# Reading a minibinder's interface with an EVE domain protein

The starting design is a helical minibinder of 71 residues, modelled with its first and third helices against an EVE domain-containing protein from Paenibacillaceae.

Target sequence: MSGSNYLFITKPTTWERLVKDPNKFWPVNARNSRTLSGLEKGNEIIIYLTQKSVIAGIAEVTEELKGTNKPFIIAGDIYEYYLTMNYKFILDKNHLIPMKSVLNELDITKGLKNWGAGFQRSNRRLSDSDFRLLKEKIINNFEKQSTEGTTD

Starting binder sequence: SDYEFEDPKVYAVAQLILKFRRGEKVTEGQIDDAIATLQALKAENAGSPEIVAGLSKLERASRAVKRKLQQ

Co-folded model of the target and the binder:
Amino acid sequence: MSGSNYLFITKPTTWERLVKDPNKFWPVNARNSRTLSGLEKGNEIIIYLTQKSVIAGIAEVTEELKGTNKPFIIAGDIYEYYLTMNYKFILDKNHLIPMKSVLNELDITKGLKNWGAGFQRSNRRLSDSDFRLLKEKIINNFEKQSTEGTTD
Amino acid sequence: SDYEFEDPKVYAVAQLILKFRRGEKVTEGQIDDAIATLQALKAENAGSPEIVAGLSKLERASRAVKRKLQQ
């Protein structure tokens, strides 16, 4: 079902902590819990970083959304739910994909003067074509980063 | 900010706010104690602007609860 194609939007510093978390929890607040309750094991999510305006990787859901009685508190925000992730592809700082490099190729941004307005929430849906296009670019950059690390 | 706060006092404040949001009874005295706790923690952490900012956000949420209790 294509209704599971999401872009998750977070800050670079939060992303670093999420990747390093041994439990791989992605905190979700009560407002977003209804929207994201339909995500299932195996669904893939593309990661976008604010401030730098870059695509950073792909996460795969390994457990559906759960509530917790030990909420996450991040920068004074309270998160009562979480997803559990496997970060399949993590792009390093030299292989992040600038959003500006794909603006004219994506359904969600092509033709928009103020494309940044669409990235103010913590998540948004992607069309099937946008998801596939971004995934291809992420995998290509991940392969480049792996080859460069091998030859260097 | 990347602040993640595990202090039992901060958890207690967060739980009180969540209790109110679920519609469970919260007294004005409980919320007053939570606000005082946050103010004390801000003083203790005055050298860390990121921690103070997070605690201030929780204090604003606690004060919003207090205002609703007074209605």

In the binder's first helix, Val10, Ala14, Ile17 and Leu18 cover a greasy patch formed by the target's Pro71, Ile73 and Ile78, while Tyr11 and Gln15 meet the target loop from Asn69 to Pro71. In the third helix, Leu58 rests against the target's Gly76 and Ile78, and Lys57 forms a salt bridge with its Asp77.

All structures and effects on binding here are computed from a predicted interface, and none is measured. Each mutant is made from the best design so far and compared with it.

## The third helix and the N-terminal loop

How does Gly54Ala affect recognition of the target? Predicted recognition improves, and the mutation is kept. In the binder's third helix, Gly54 only grazes the target's Ala75 and Gly76, whereas alanine settles against Ala75. The added methyl group probably fills a small gap, and alanine also suits a helix better than glycine does.

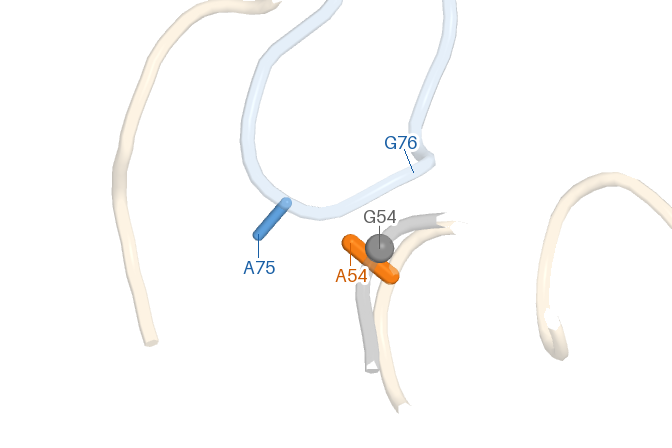
Gly54Ala beside the target's Ala75 and Gly76, with the old side chain gray, the new one orange and target residues blue, as in all the close-ups. Here and below, any dashes link polar atoms that lie close in one sampled model; the description keeps to bonds found in a majority of the models.

Would Phe5Gln + Ala54Leu + Lys57Arg leave binding unaffected? No, predicted binding drops sharply. Phe5, in the binder's N-terminal loop, lies against the target's Ile73, which polar glutamine only brushes, and the binder's Val10 loses its hold there too. Leu54 still meets the target's Ala75, while Arg57 keeps the Asp77 salt bridge and adds a hydrogen bond to the Ala75 backbone. Uncovering Ile73 is a plausible cause, though no mutation is tested alone.

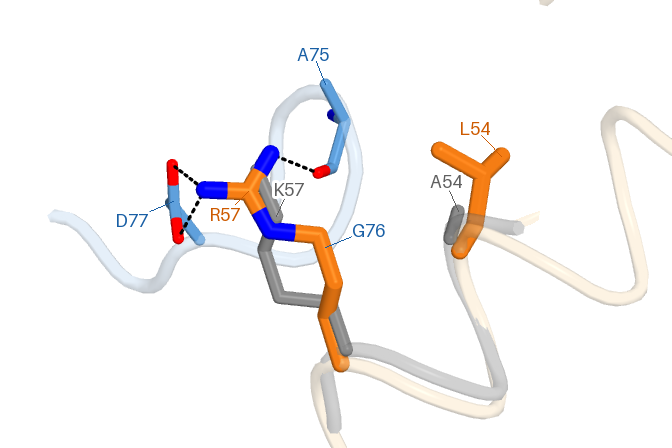
Lys57Arg and Ala54Leu with the target's Ala75, Gly76 and Asp77.

Does Glu4Gln + Lys19Arg + Ser62Val deserve priority when choosing binders to make? Not particularly, since predicted binding is about the same, and the mutant is not kept. Gln4 sits more closely against the target's Ile74 than Glu4 does, without evident benefit. Binder positions 19 and 62 have no steady target contact before or after.

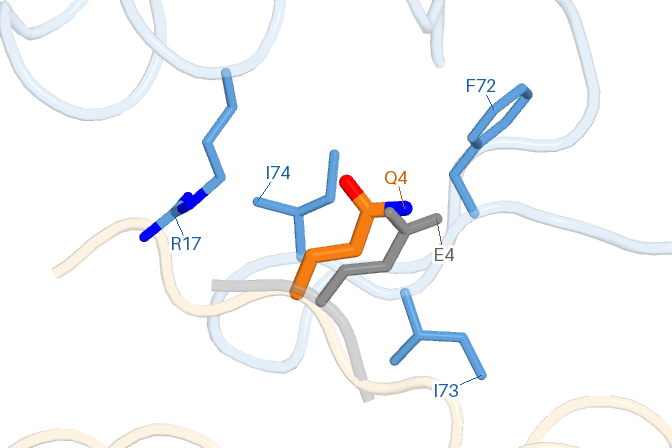
Glu4Gln with the target's Arg17, Phe72, Ile73 and Ile74.

Suppose Ala12Asp + Lys25His + Ala61Lys were present: would the binder be poorer? No, it is predicted to be better, and all three are carried forward. Ala61 makes no steady contact from the third helix, but the long, positive lysine reaches the target's Asp77 for a salt bridge and hydrogen-bonds to the Gly76 backbone. The binder's Asp2 also gains a salt bridge to the target's Lys11 and a backbone hydrogen bond to its Arg17. Positions 12 and 25 stay off the interface, so Lys61 is the likeliest contributor, although it is not isolated.

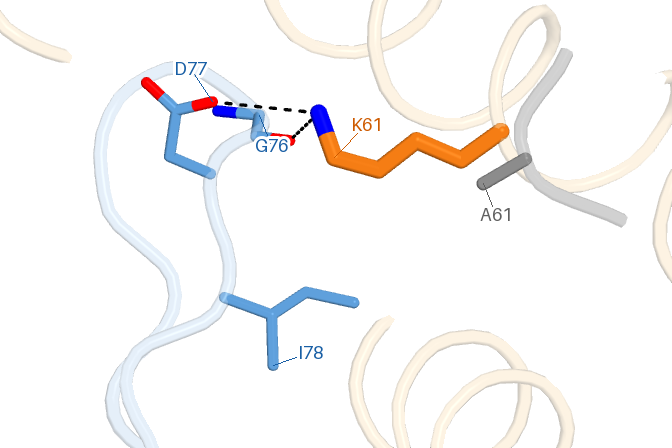
Ala61Lys with the target's Gly76, Asp77 and Ile78.

What is the net effect of Glu4Asp + Ala14Gly + Ala54Trp + Leu58Ile? A large loss in predicted binding. The shorter Asp4 gives up the salt bridge that Glu4 now makes with the target's Arg17, and its close fit against Ile74. Gly14 scarcely reaches the target's Ile73 and Ile78, Ile58 loses Ile78, and Trp54 still meets only Ala75. The binder's Asp2 and Tyr3 lose polar contacts too. Both the greasy center and the loop appear to loosen.

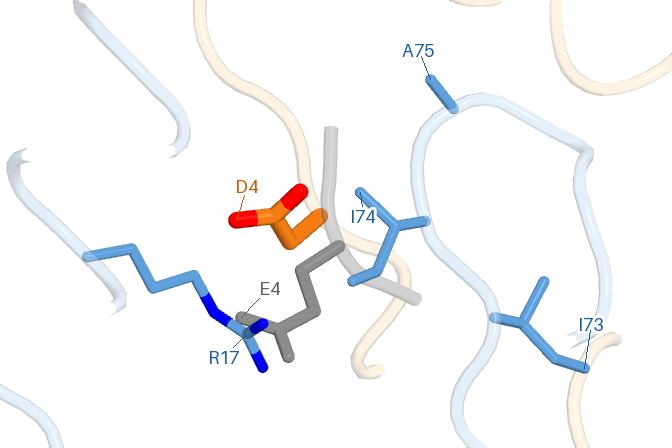
Glu4Asp with the target's Arg17, Ile73, Ile74 and Ala75.

## The first helix and the patch around target Ile73

What does Phe5Leu + Tyr11Ile + Ile51Ala do to recognition? Modelled recognition improves, and this becomes the best design so far. Like Phe5, Leu5 covers the target's Ile73 and shares a backbone hydrogen bond with it. Ile11 trades the tyrosine's contacts with the target's Asn69 and Pro71 for one with Ile73, while staying against Lys70. Binder position 51 makes no steady contact. More aliphatic cover for Ile73 may explain the gain, which comes even though the binder's Lys61 loses its hydrogen bond to Gly76.

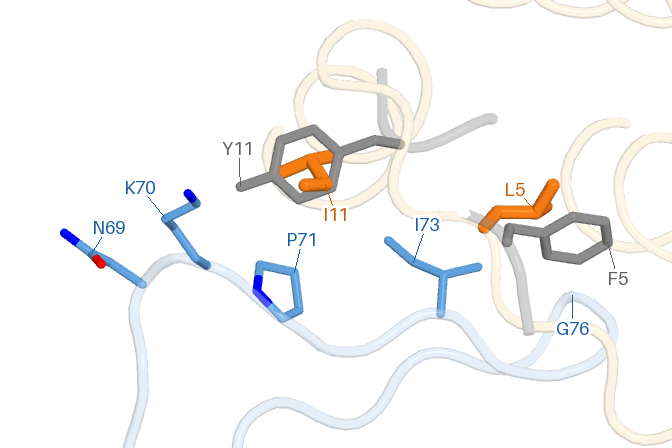
Tyr11Ile and Phe5Leu with the target's Asn69, Lys70, Pro71, Ile73 and Gly76.

Is it true that Ile11Glu makes no difference? No, predicted binding falls. Glutamate gains a salt bridge with the target's Lys70 but abandons Ile73, and the binder's Asp2 and Glu4 ease away from the target's Thr14 and Ile74. An exposed charge pair, which must compete with water, apparently does not repay the lost nonpolar contact.

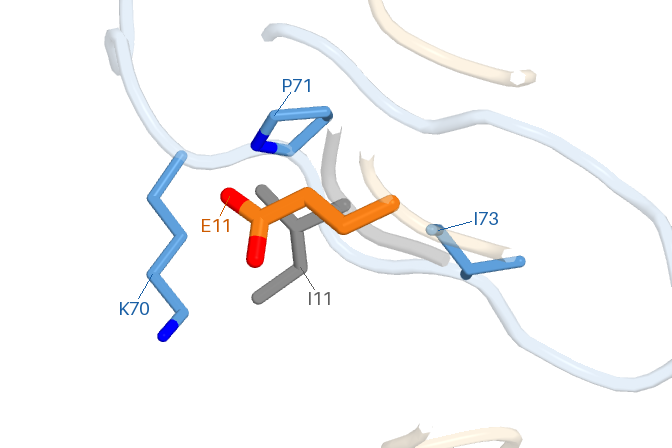
Ile11Glu with the target's Lys70, Pro71 and Ile73.

Should Leu5Tyr + Ile17Arg + Lys57Val be a priority? No, predicted binding falls steeply, and the binder cannot be placed reliably, so its new contacts are unknown. Beforehand, Leu5 covers the target's Ile73, Ile17 touches its Ile78, and Lys57 pairs with its Asp77. Arginine would bring charge to a greasy surface and valine cannot make a salt bridge, so either could contribute.

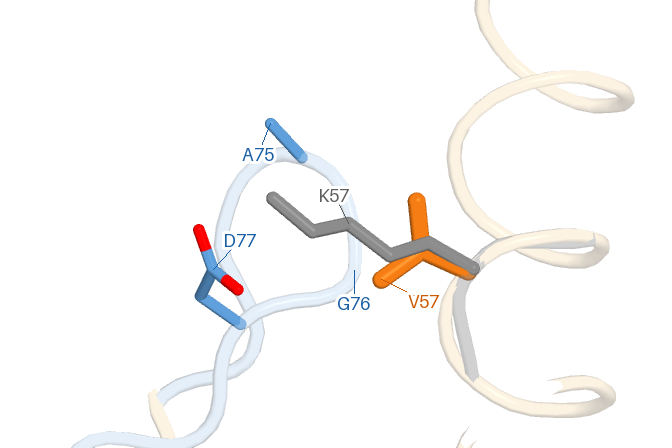
Lys57Val laid onto the earlier design's pose, with the target's Ala75, Gly76 and Asp77.

With Asp2Pro + Val10Phe + Ala14Trp, would this be a poorer binder? Yes, a far poorer one by prediction, with no dependable bound arrangement. Proline cannot reproduce Asp2's side-chain bonds to the target's Lys11, Thr13 and Thr14. The binder's Val10 and Ala14 already touch the target's Ile73, so large rings in their place may crowd the interface.

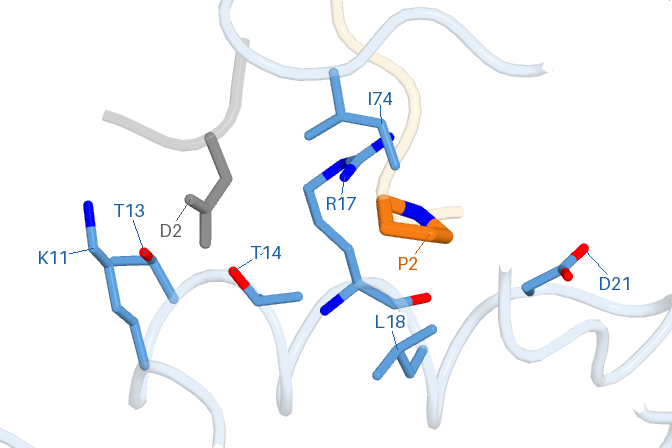
Asp2Pro laid onto the earlier design's pose, with the target's Lys11, Thr13, Thr14, Arg17, Leu18, Asp21 and Ile74.

## The rim of the site and the binder's other surfaces

Where does Glu4Met + Ile11Lys + Ala54Met leave binding on balance? At a large predicted loss. Met4 lacks the glutamate's salt bridge to the target's Arg17 and its contact with Ile74. Lys11 only skims the surface, perhaps repelled by the target's Lys70. Met54 spreads beyond Ala75 onto the target's Ile73 and Gly76, but the binder's Leu5 loses its backbone bond to Ile73. Touching more of the target at one position need not improve the whole.

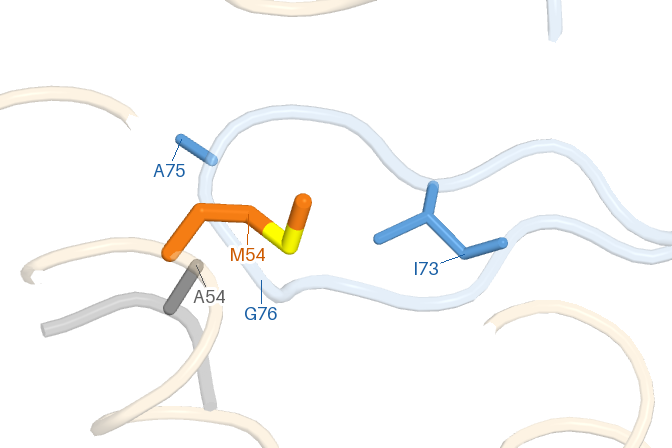
Ala54Met with the target's Ile73, Ala75 and Gly76.

How well is the target recognized after Asp2Trp + Glu4Lys + Ala54Tyr? Less well, according to the prediction. Trp2 leans on the target's Arg17, Leu18 and Ile74 in place of aspartate's polar network, and Lys4 cannot pair with Arg17. Tyr54 extends to the target's Ile73, while the binder's Val10 loses that contact and Tyr3 and Leu5 lose their backbone bonds. The new rings seem unable to make up for a dislodged loop.

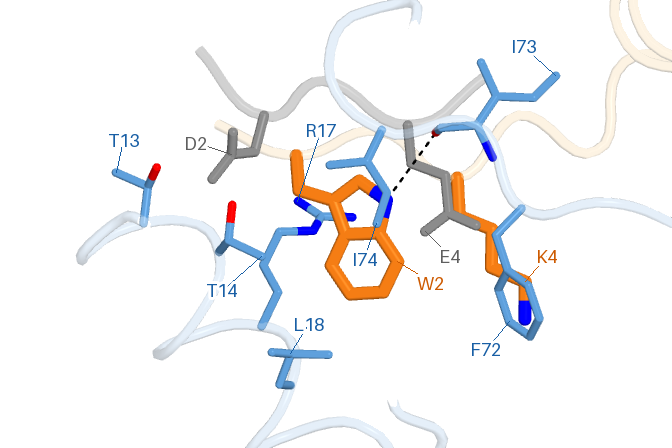
Asp2Trp and Glu4Lys with the target's Thr13, Thr14, Arg17, Leu18, Phe72, Ile73 and Ile74.

Would binding be untouched by Ala14Asn + Gln15Arg + Ala54Leu + Lys57Val? No, it is predicted to fall a long way, and the binder's position becomes uncertain. Asparagine puts a polar group where Ala14 meets the target's Ile73 and Ile78, and valine removes Lys57's bridge to Asp77. Gln15's hydrogen bond to the target's Asn69 backbone and Ala54's fit against Ala75 may suffer too, but the effects cannot be separated.

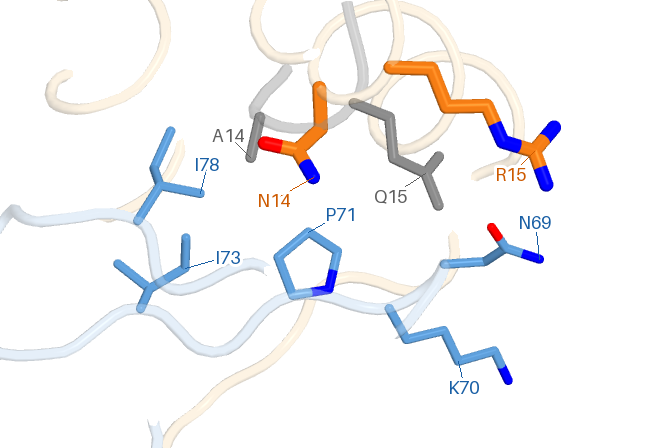
Ala14Asn and Gln15Arg with the target's Asn69, Lys70, Pro71, Ile73 and Ile78.

Is Arg63Tyr worth moving up the queue? There is no particular reason, as predicted binding is essentially unchanged, and Arg63 stays. Neither side chain at this third-helix position makes steady contact with the target, which probably explains the tolerance.

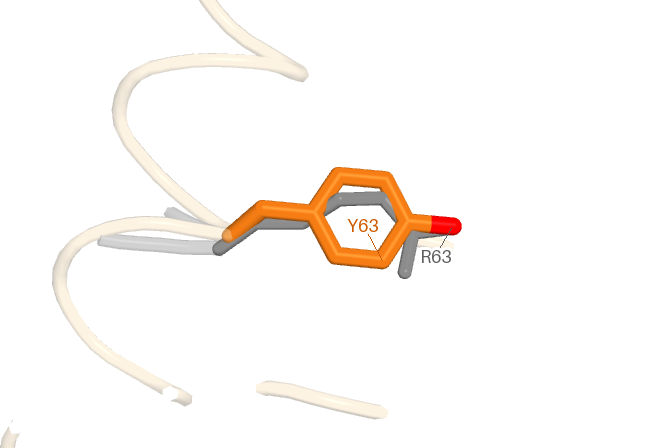
Arg63Tyr, with no target residue close enough to be drawn.

If the binder carried Asp2Glu + Gln15His + Lys57Asp, would it bind more poorly? Yes, much more poorly in the model, which finds no trustworthy placement. Asp57 would set a negative charge beside the target's Asp77, turning attraction into likely repulsion. The longer Glu2 and the ring of His15 may also miss the hydrogen bonds that Asp2 makes to the target's Thr13 and Thr14, and Gln15 to its Asn69.

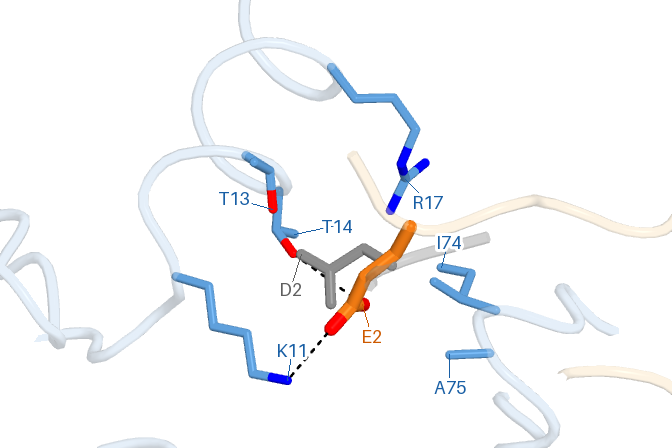
Asp2Glu with the target's Lys11, Thr13, Thr14, Arg17, Ile74 and Ala75.

What does Glu50Asp add up to? No net effect on predicted binding, so Glu50 stays. The mutation shortens a third-helix side chain while preserving its charge, and neither version steadily touches the target.

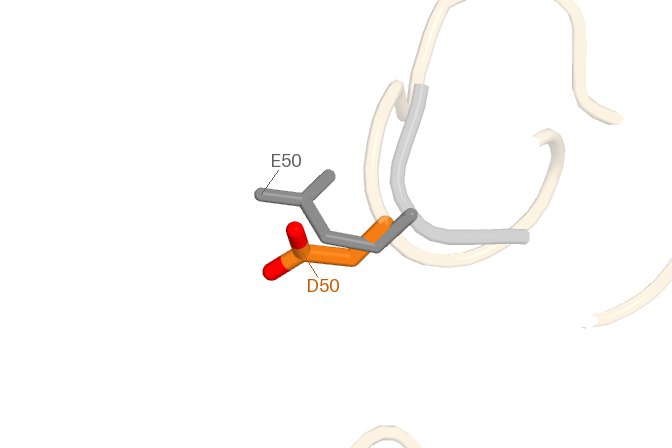
Glu50Asp, with no target residue near enough to appear.

How does Glu6Lys + Val10Ala + Ala43Val + Val65Ile change recognition? Predicted recognition improves, and all four are carried forward. Binder positions 6, 43 and 65 make no steady target contact in either form. Ala10 only grazes the target's Ile73, where valine sits firmly, and the binder's Ile11 loses its contact there as well. These contacts do not explain the gain.

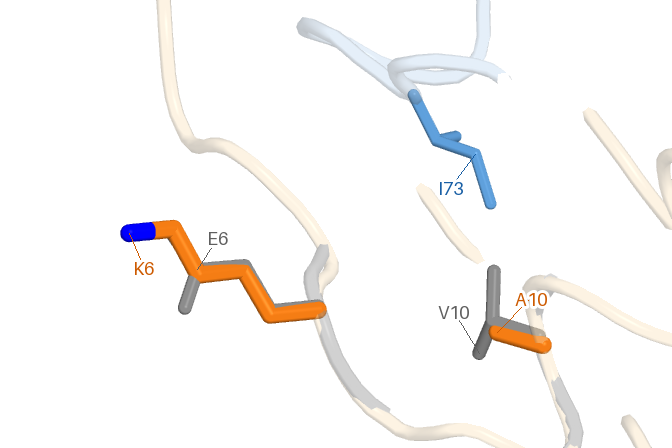
Val10Ala and Glu6Lys with the target's Ile73.

Can Tyr3Glu + Ala14Gly + Leu18Pro be introduced without affecting binding? No, predicted binding drops greatly, and no reliable complex emerges. Beforehand, Tyr3 shares a backbone hydrogen bond with the target's Ala75, Ala14 meets its Ile73 and Ile78, and Leu18 spans its Pro71, Ile78 and Glu80. Glycine and proline both shrink that nonpolar face and tend to disrupt helices, so the first helix may lose its shape.

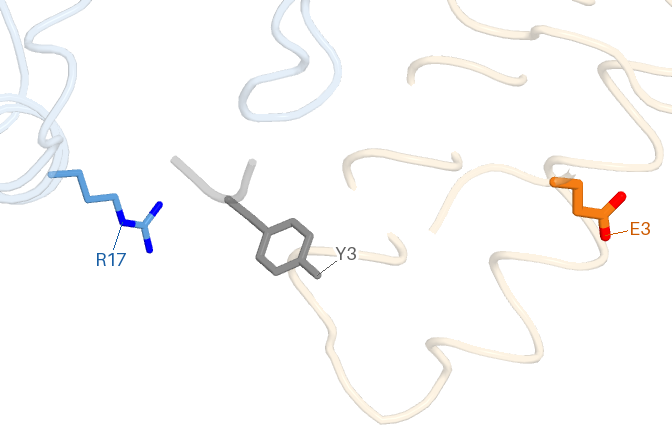
Tyr3Glu laid onto the earlier design's pose, with the target's Arg17.

## What the target asks of a binder

The best design overall carries Phe5Leu + Glu6Lys + Val10Ala + Tyr11Ile + Ala12Asp + Lys25His + Ala43Val + Ile51Ala + Gly54Ala + Ala61Lys + Val65Ile. It is predicted to bind far better than the start, with a confidently modelled interface.

Final binder sequence: SDYELKDPKAIDVAQLILKFRRGEHVTEGQIDDAIATLQALKVENAGSPEAVAALSKLERKSRAIKRKLQQ

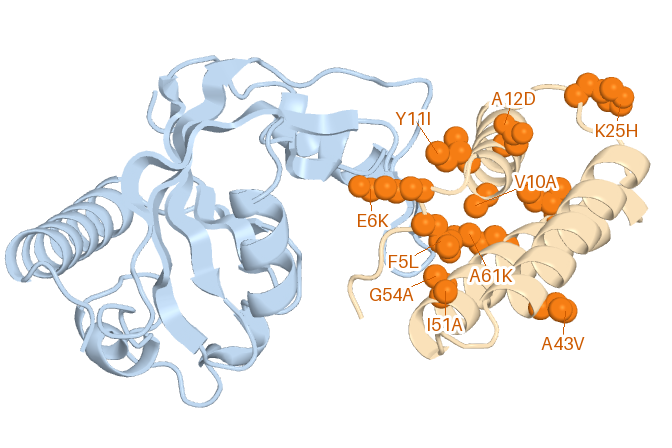
The whole final complex, with the target pale blue, the binder pale orange and side chains that differ from the start as orange spheres.

The predictions favor a nonpolar center over the target's Pro71, Ile73 and Ile78, supplied by the binder's Leu5, Ala14, Ile17, Leu18 and Leu58. Alanine suits position 54, against the target's Ala75, and isoleucine does better than glutamate at position 11.

Around that center, they favor positive side chains at binder positions 57 and 61 for the target's Asp77, and Gln15 for its Asn69 backbone. In the N-terminal loop, Asp2 hydrogen-bonds to the target's Thr13, Thr14 and Arg17, Glu4 rests against its Ile74, and the backbones of Tyr3 and Leu5 pair with its Ala75 and Ile73.

The predictions argue against replacing Ala14 or Asp2, putting anything larger than alanine at 54, removing the positive charge at 57, or bringing charge or proline into the greasy face. These warnings come from combined mutations, so they are firmer as a pattern than for any one residue. Positions 50 and 63, away from the target, appear to tolerate the substitutions tried.